An arginine on a helix stood out in the binding site, a positive charge among largely nonpolar side chains. It belonged to the target, a bacterial NIPSNAP domain-containing protein, against which a nanobody was designed. All structures and binding effects described here were predicted by computation, and none was measured in a laboratory.

Target sequence: MPTVQLRRYEIEDGQMDVFLPYWKKLIEQREKFGFRVVFAYVDETNNDIVWAVEHDGDFAAAEAEYFHSSERAAALIGAPLVMKGIKVGMASRVV

Starting nanobody: ELQLVESGGGLVQAGGSLTVSCAASGFIFSSYIMHWSRQAPGKERELVATIIISGDAFYADTVKGRFTISRDNAKNTLYLQMNSLKPEDTAMYYCARSNYYNDFLGYWGQGTQVTVSG

Predicted starting complex, target first:
């Protein structure tokens, strides 16, 4: 049963369009470490991006590998620092 | 308890060189990816250089070939050597440590001002 992590990023007003290309670049690199995006939506009312990622194996080990990777470091370069807040949590399916 | 203190900023003429430093404490420095970012007046803060645990370095295109990030793990100190400085490099420069929960930088220092005249 895959482990799922739920993520919410609060973005500075007017900056979502600048942010999303960098978010997508990071996702492409995260996927190389066995992660899959379950869903991703811009919450237009609250100016947030809400998304979930899953992994079949050891989620914590894979996440640590990704966070320390050259791939992530390279993808972060040049990124606009427009995030106001973040919530991250582990998720259980209910339906 | 985590502290990042930048220093070494100042006024420099275009074409000149300057090194800024970041003293780190409150964590195992050698175990973390470290970054330099900058914020020019009226602009968003941007990531300009990253050094990963292996020592490999990555640079924004606007500074590649002119800036060098390095670290001294014995002194818990991060460096940014800036050469061939341009007026466009005028900014507050910030040291940052990676954050496992955030794809965009975790903890930041107070910054050090670099002003390039001419």
């Amino acid at each position: 049963m895959p482990t799922v992590q739920l993520r919410r990023y609060e973005i500075e007003d007017g900056q979502m369009d600048v942010f999303l290309p960098y978010w997508k670049k990071l996702i492409e690199q995260r996927e190389k470490f066995g992660f899959r995006v379950v869903f991703a939506y811009v919450d237009e009312t609250n100016n947030d991006i809400v998304w979930a990622v899953e992994h079949d194996g050891d989620f914590a080990a894979a996440e640590a590998e990704y966070f320390h990777s050259s791939e992530r470091a390279a993808a972060l370069i040049g990124a606009p620092l427009v995030m106001k807040g973040i919530k991250v949590g582990m998720a259980s399916r209910v339906v | 308890e985590l502290q990042l203190v930048e220093s070494g900023g100042g006024l420099v003429q275009a074409g000149g060189s300057l090194t800024v430093s970041c003293a780190a404490s409150g964590f195992i420095f050698s175990s973390y990816i470290m970054h330099w970012s900058r914020q020019a007046p009226g602009k968003e803060r941007e990531l300009v250089a990253t050094i990963i645990i292996s020592g490999d370095a990555f640079y924004a295109d606007t500074v590649k070939g002119r800036f060098t990030i390095s670290r001294d793990n014995a002194k818990n100190t991060l460096y940014l050597q800036m050469n061939s400085l341009k007026p466009e490099d005028t900014a507050m420069y910030y040291c940052a440590r990676s954050n496992y929960y955030n794809d965009f930088l975790g903890y930041w220092g107070q910054g050090t001002q670099v002003t390039v005249s001419g």

Residues were numbered sequentially along each chain, without an antibody scheme. The arginine, target R72, joined target R30 in salt bridges to D103 of the binder's CDR3 loop. Binder F104 lay among target F19, Y22, L26, L76, A79 and M83. Each variant was built on the template, the best design up to that point.

## Variant 1

The CDR3 mutations Y101G and N102R left computed binding about level, and the template stayed. Glycine kept the backbone hydrogen bond to target R7 but lost target V88. Arginine added packing against target I86, while framework contacts with target L81 and V82 were reduced.

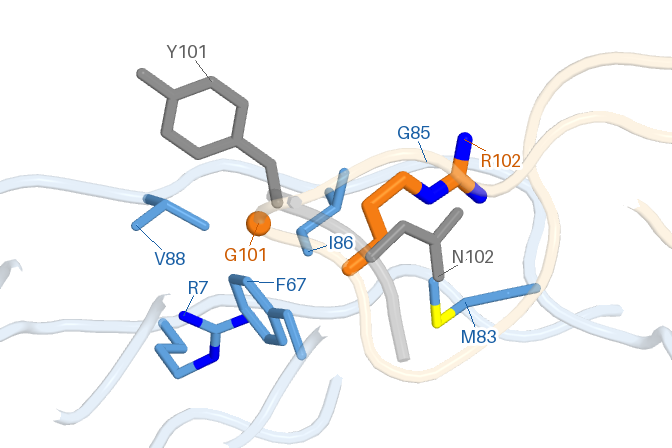
N102R and Y101G near target R7, I86 and V88, with old side chains gray, new ones orange and target residues blue. Each close-up shows one of several predicted models, with close polar atoms joined by dashes; some don't hold up in repeat predictions, and the text doesn't count them.

## Variant 2

F58T in CDR2, with Y100F, Y101W and N102G, was predicted to impair binding severely. No reliable pose emerged. Binder F58 had covered target S70, A73, A74 and I77, a surface that threonine was probably too small to span.

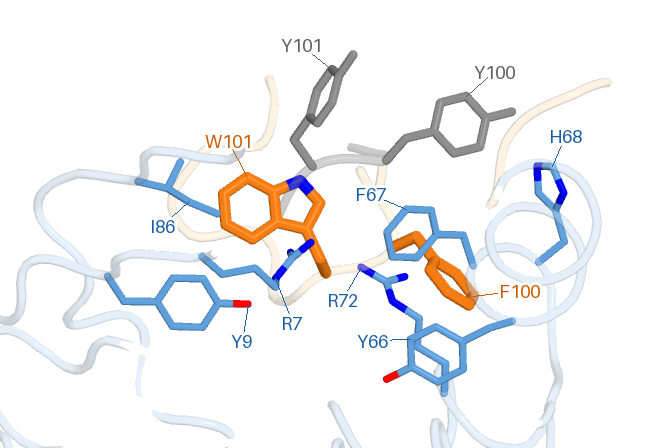
Y101W and Y100F laid onto the earlier pose, near target R7, F67 and H68.

## Variant 3

Pairing Y100P with N102R had a neutral predicted effect and was not adopted. Proline retained target F67 but gave up H68, while arginine exchanged a backbone hydrogen bond to target R72 for packing against I86.

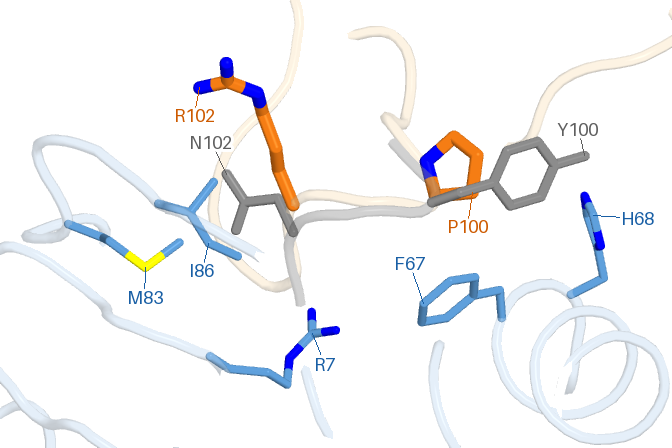
N102R and Y100P beside target F67, H68 and I86.

## Variant 4

Computed binding went down with the CDR2 mutations T50F and I53H. Binder T50 had grazed target A73 and I77, and binder I53 had rested on target H68. Phenylalanine may have crowded the interface, but the pose was too uncertain to tell.

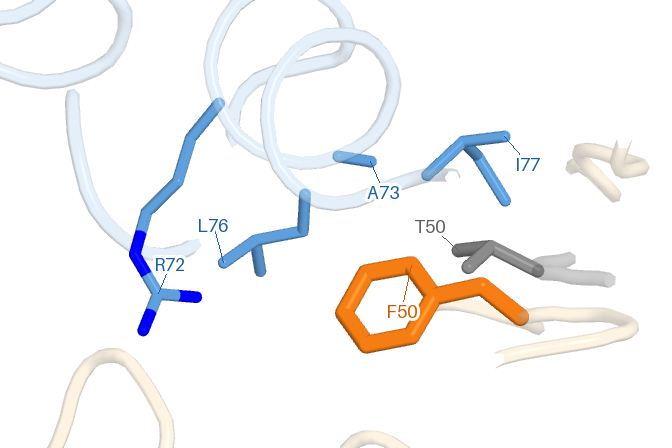
T50F near target A73, L76 and I77.

## Variant 5

I33L in CDR1, with Y101V and F104M, was computed to be unfavorable. The binder could not be placed with confidence. The original residues had met target H68, V88 and the hydrophobic pocket around F19, respectively, and flexible methionine may have filled that pocket less well than a ring.

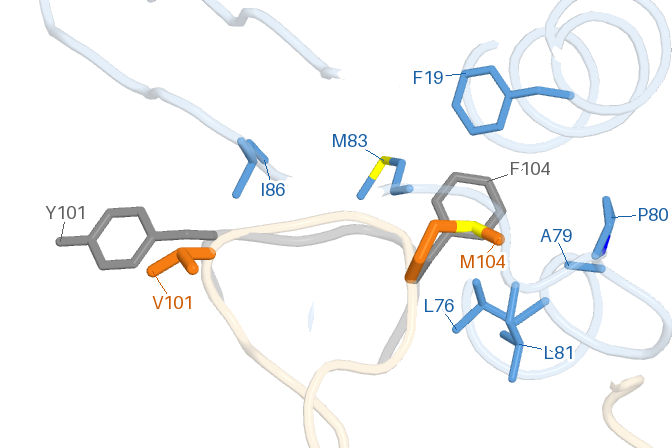
F104M and Y101V with target F19, L76 and M83.

## Variant 6

N102Y and D103W made little difference to computed binding and were not kept. Tryptophan replaced the salt bridges with packing on target L26 and L76, and tyrosine reached target I86 and V88. The added nonpolar contact possibly offset the lost polar bonds.

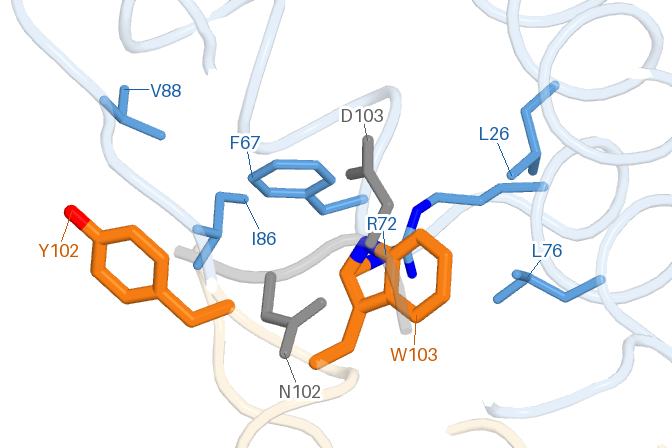
D103W and N102Y near target L26, L76 and I86, with the old binder laid onto the new pose.

## Variant 7

The predicted effect of T50S, N102F, D103E and F104M was negative. No dependable pose was available to explain it, although both the salt-bridging aspartate and the pocket-filling phenylalanine of the binder had changed.

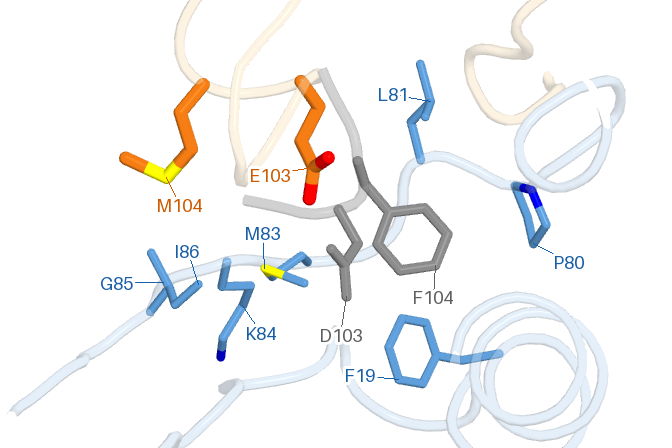
F104M and D103E laid onto the earlier pose, near target F19, M83 and I86.

## Variant 8

I33P, I52L and N102R were predicted to improve binding and formed the new template. Proline added target F67 to the existing H68 contact, plausibly because its ring suited an aromatic face. Leucine shifted from target S70 to the nonpolar A73. Arginine lost the backbone bond to target R72 and only brushed I86. No single mutation could be credited.

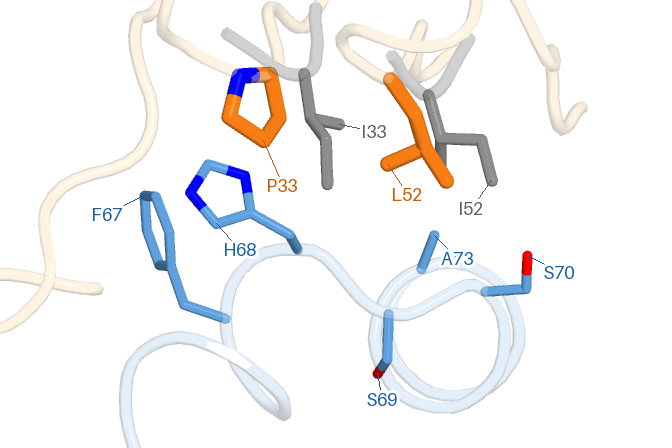
I52L and I33P beside target F67, H68 and A73.

## Variant 9

With D56Y, Y100W and F104W, computed binding fell sharply. In this template, binder Y100 had hydrogen-bonded to target H68, and binder F104 had leaned on target M83. The larger rings may not have fitted, though no trustworthy pose confirmed this.

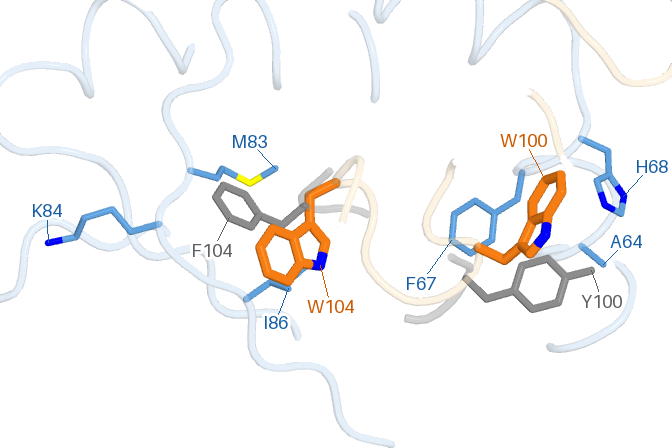
F104W and Y100W near target F67, H68 and M83.

## Variant 10

N99F and Y107I in CDR3 were predicted to diminish binding. Binder residue 99 traded a glancing contact with target F67 for packing against R72, and residue 107 had no stable partner before or after. These contacts did not explain the decline.

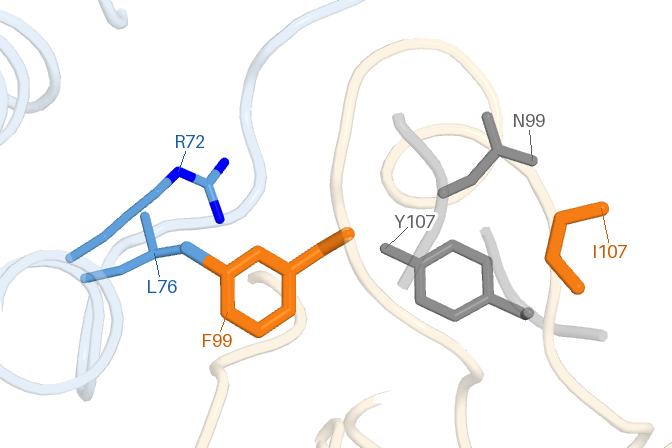
N99F and Y107I with target R72 and L76, the old binder laid onto the new pose.

## Variant 11

Together, S31M, D103S, F104N and Y107T were computed to be strongly unfavorable. Serine lost the salt bridges to target R7 and R72, and asparagine scarcely reached target M83, so charge pairing and hydrophobic packing receded at once. Framework backbone bonds to target A79 and L81 also disappeared.

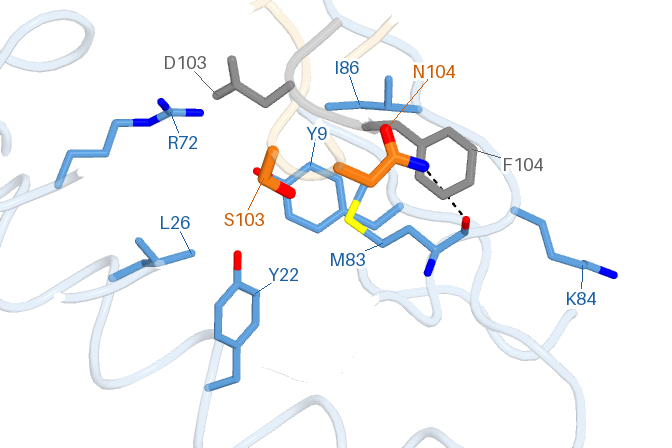
D103S and F104N near target R72, M83 and I86.

## Variant 12

D103N with Y107L had a negative predicted effect. Asparagine, similar in shape to aspartate but uncharged, lost the salt bridges to target R7 and R72 without adding packing, a likely but unisolated cause. Binder P33 also lost target F67.

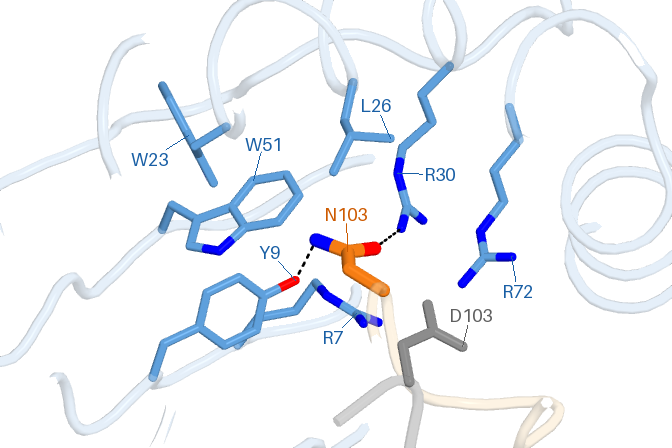
D103N among target R7, R30 and R72.

## Variant 13

Computed binding went up with Y100P and Y101G, and both were carried forward. Proline kept target F67 while releasing A64 and H68, and glycine swapped packing on target V88 for a backbone hydrogen bond to R7. Each had appeared in a neutral variant, so the benefit may have required their pairing or the newer template.

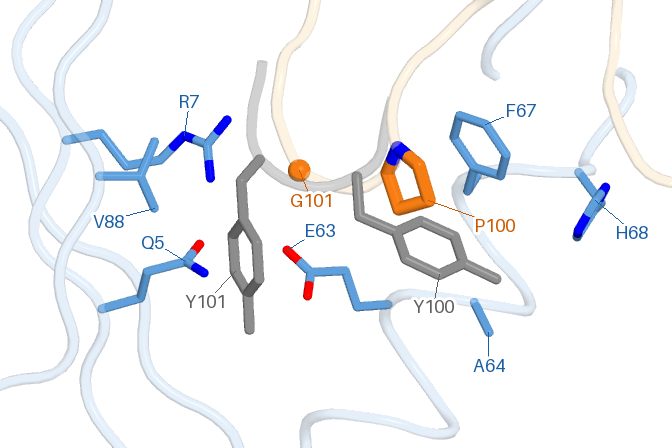
Y101G and Y100P near target R7, F67 and V88.

## Variant 14

P33W, Y59L, S98I and G101V were predicted to diminish binding greatly. Tryptophan spread onto target S69 and A73, but binder L52 and I53 lost their packing, suggesting displacement. Binder residue 98 left target F67, and valine lacked the backbone bond to target R7.

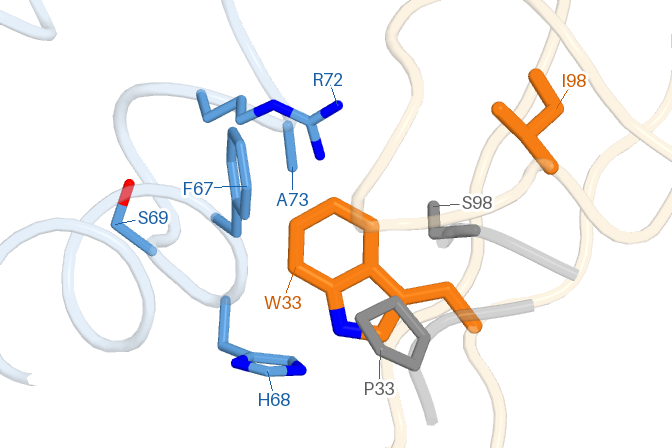
P33W and S98I beside target F67, H68 and A73.

## Variant 15

For Y32F, T50D, S98G and F104L, the predicted effect was strongly negative. Leucine gained target L81 but no longer reached F19 or L26, and glycine barely met target F67. Aspartate also put a charge near nonpolar target A73 and I77, probably a poor match.

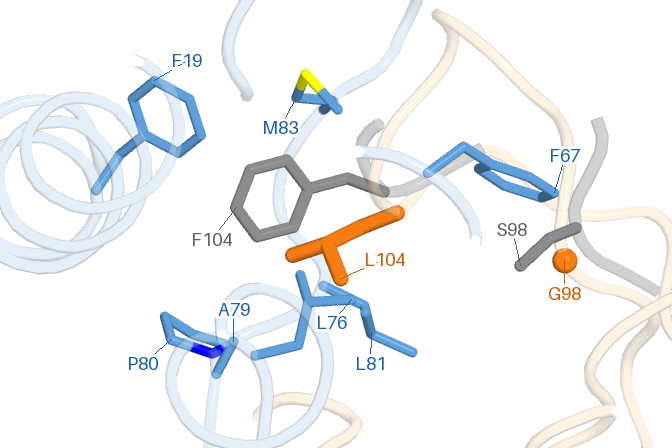
F104L and S98G with target F19, F67 and M83.

## Variant 16

I28T, D56E, N99E and L105M were predicted to boost binding, and all entered the template. The longer binder E56 hydrogen-bonded to target S70, and methionine added target M83 to contacts with G85 and I86. Binder D103 switched its hydrogen bond from target Y9 to Y66. Binder T28 and E99 made little or no contact, but individual contributions were unresolved.

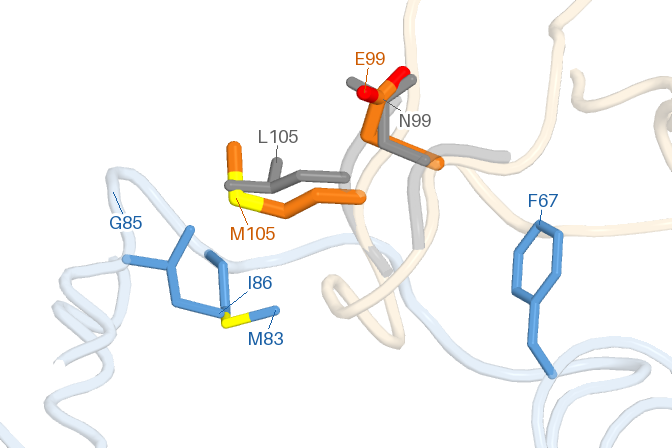
L105M and N99E near target F67, M83 and I86.

## Variant 17

P33G and R102Y sent computed binding steeply down. Glycine lost proline's packing on target F67 and H68, whereas tyrosine preserved the contact with target I86, making P33G the likelier cause. Binder D103 also moved from target Y66 back to Y9.

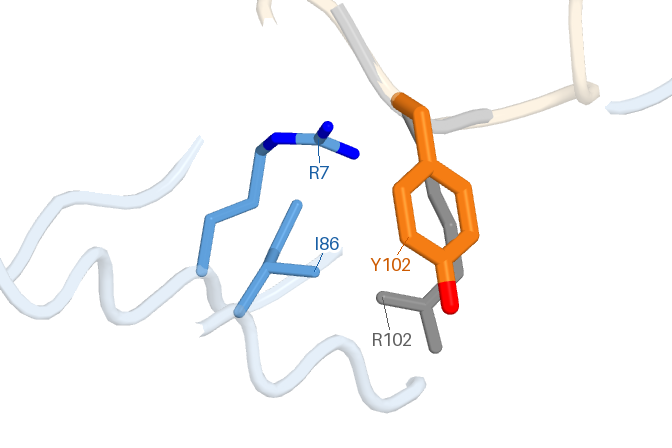
R102Y beside target R7 and I86.

## Variant 18

Computed binding was essentially unchanged by S31N, L52I, E56V and Y59R, so the template was retained. Isoleucine moved from target A73 to S70, and valine lost the hydrogen bond to that serine, suggesting the bond was dispensable.

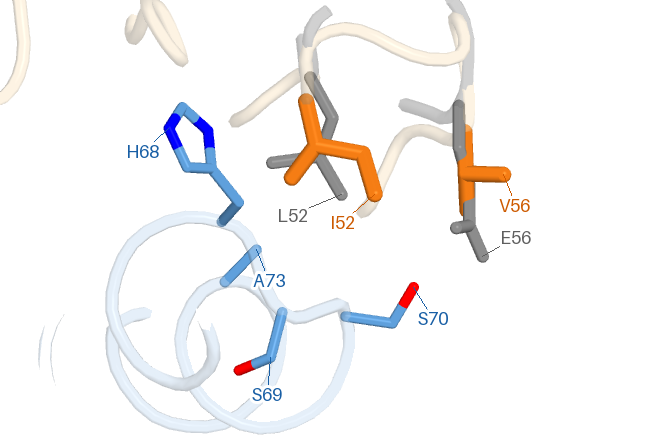
L52I and E56V near target S70 and A73.

## The resulting design

Variant 16 was the best overall, with computed binding far above the start. It carried I28T, I33P, I52L, D56E, N99E, Y100P, Y101G, N102R and L105M, and its interface was predicted with confidence.

Final nanobody: ELQLVESGGGLVQAGGSLTVSCAASGFTFSSYPMHWSRQAPGKERELVATILISGEAFYADTVKGRFTISRDNAKNTLYLQMNSLKPEDTAMYYCARSEPGRDFMGYWGQGTQVTVSG

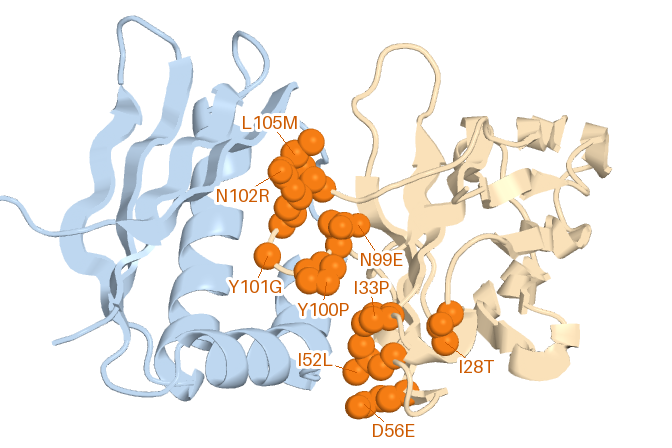
The final complex, with the target pale blue, the binder pale orange and side chains differing from the start as orange spheres.

## What the predictions favored

The predictions favored binder F104 in the pocket formed by target F19, Y22, W23, L26, L76, A79 and M83, with binder D103 pairing with target R30 and R72. They also favored binder prolines at 33 and 100 and serine at 98 against target F67, glycine at 101 bonding to target R7, and methionine at 105 beside target M83. Binder L52 and F58 covered the helix around target A73, while framework R45 and L47 bonded to the backbone of target G78, A79 and L81.

Changes to avoid were inferred from combined mutations. Every variant replacing binder F104, T50, S98, Y107 or the acquired P33 lowered computed binding, although Y107 had no steady contact to explain this. Loss of the charge at binder position 103 was tolerated only when large aromatic residues at 102 and 103 supplied new packing.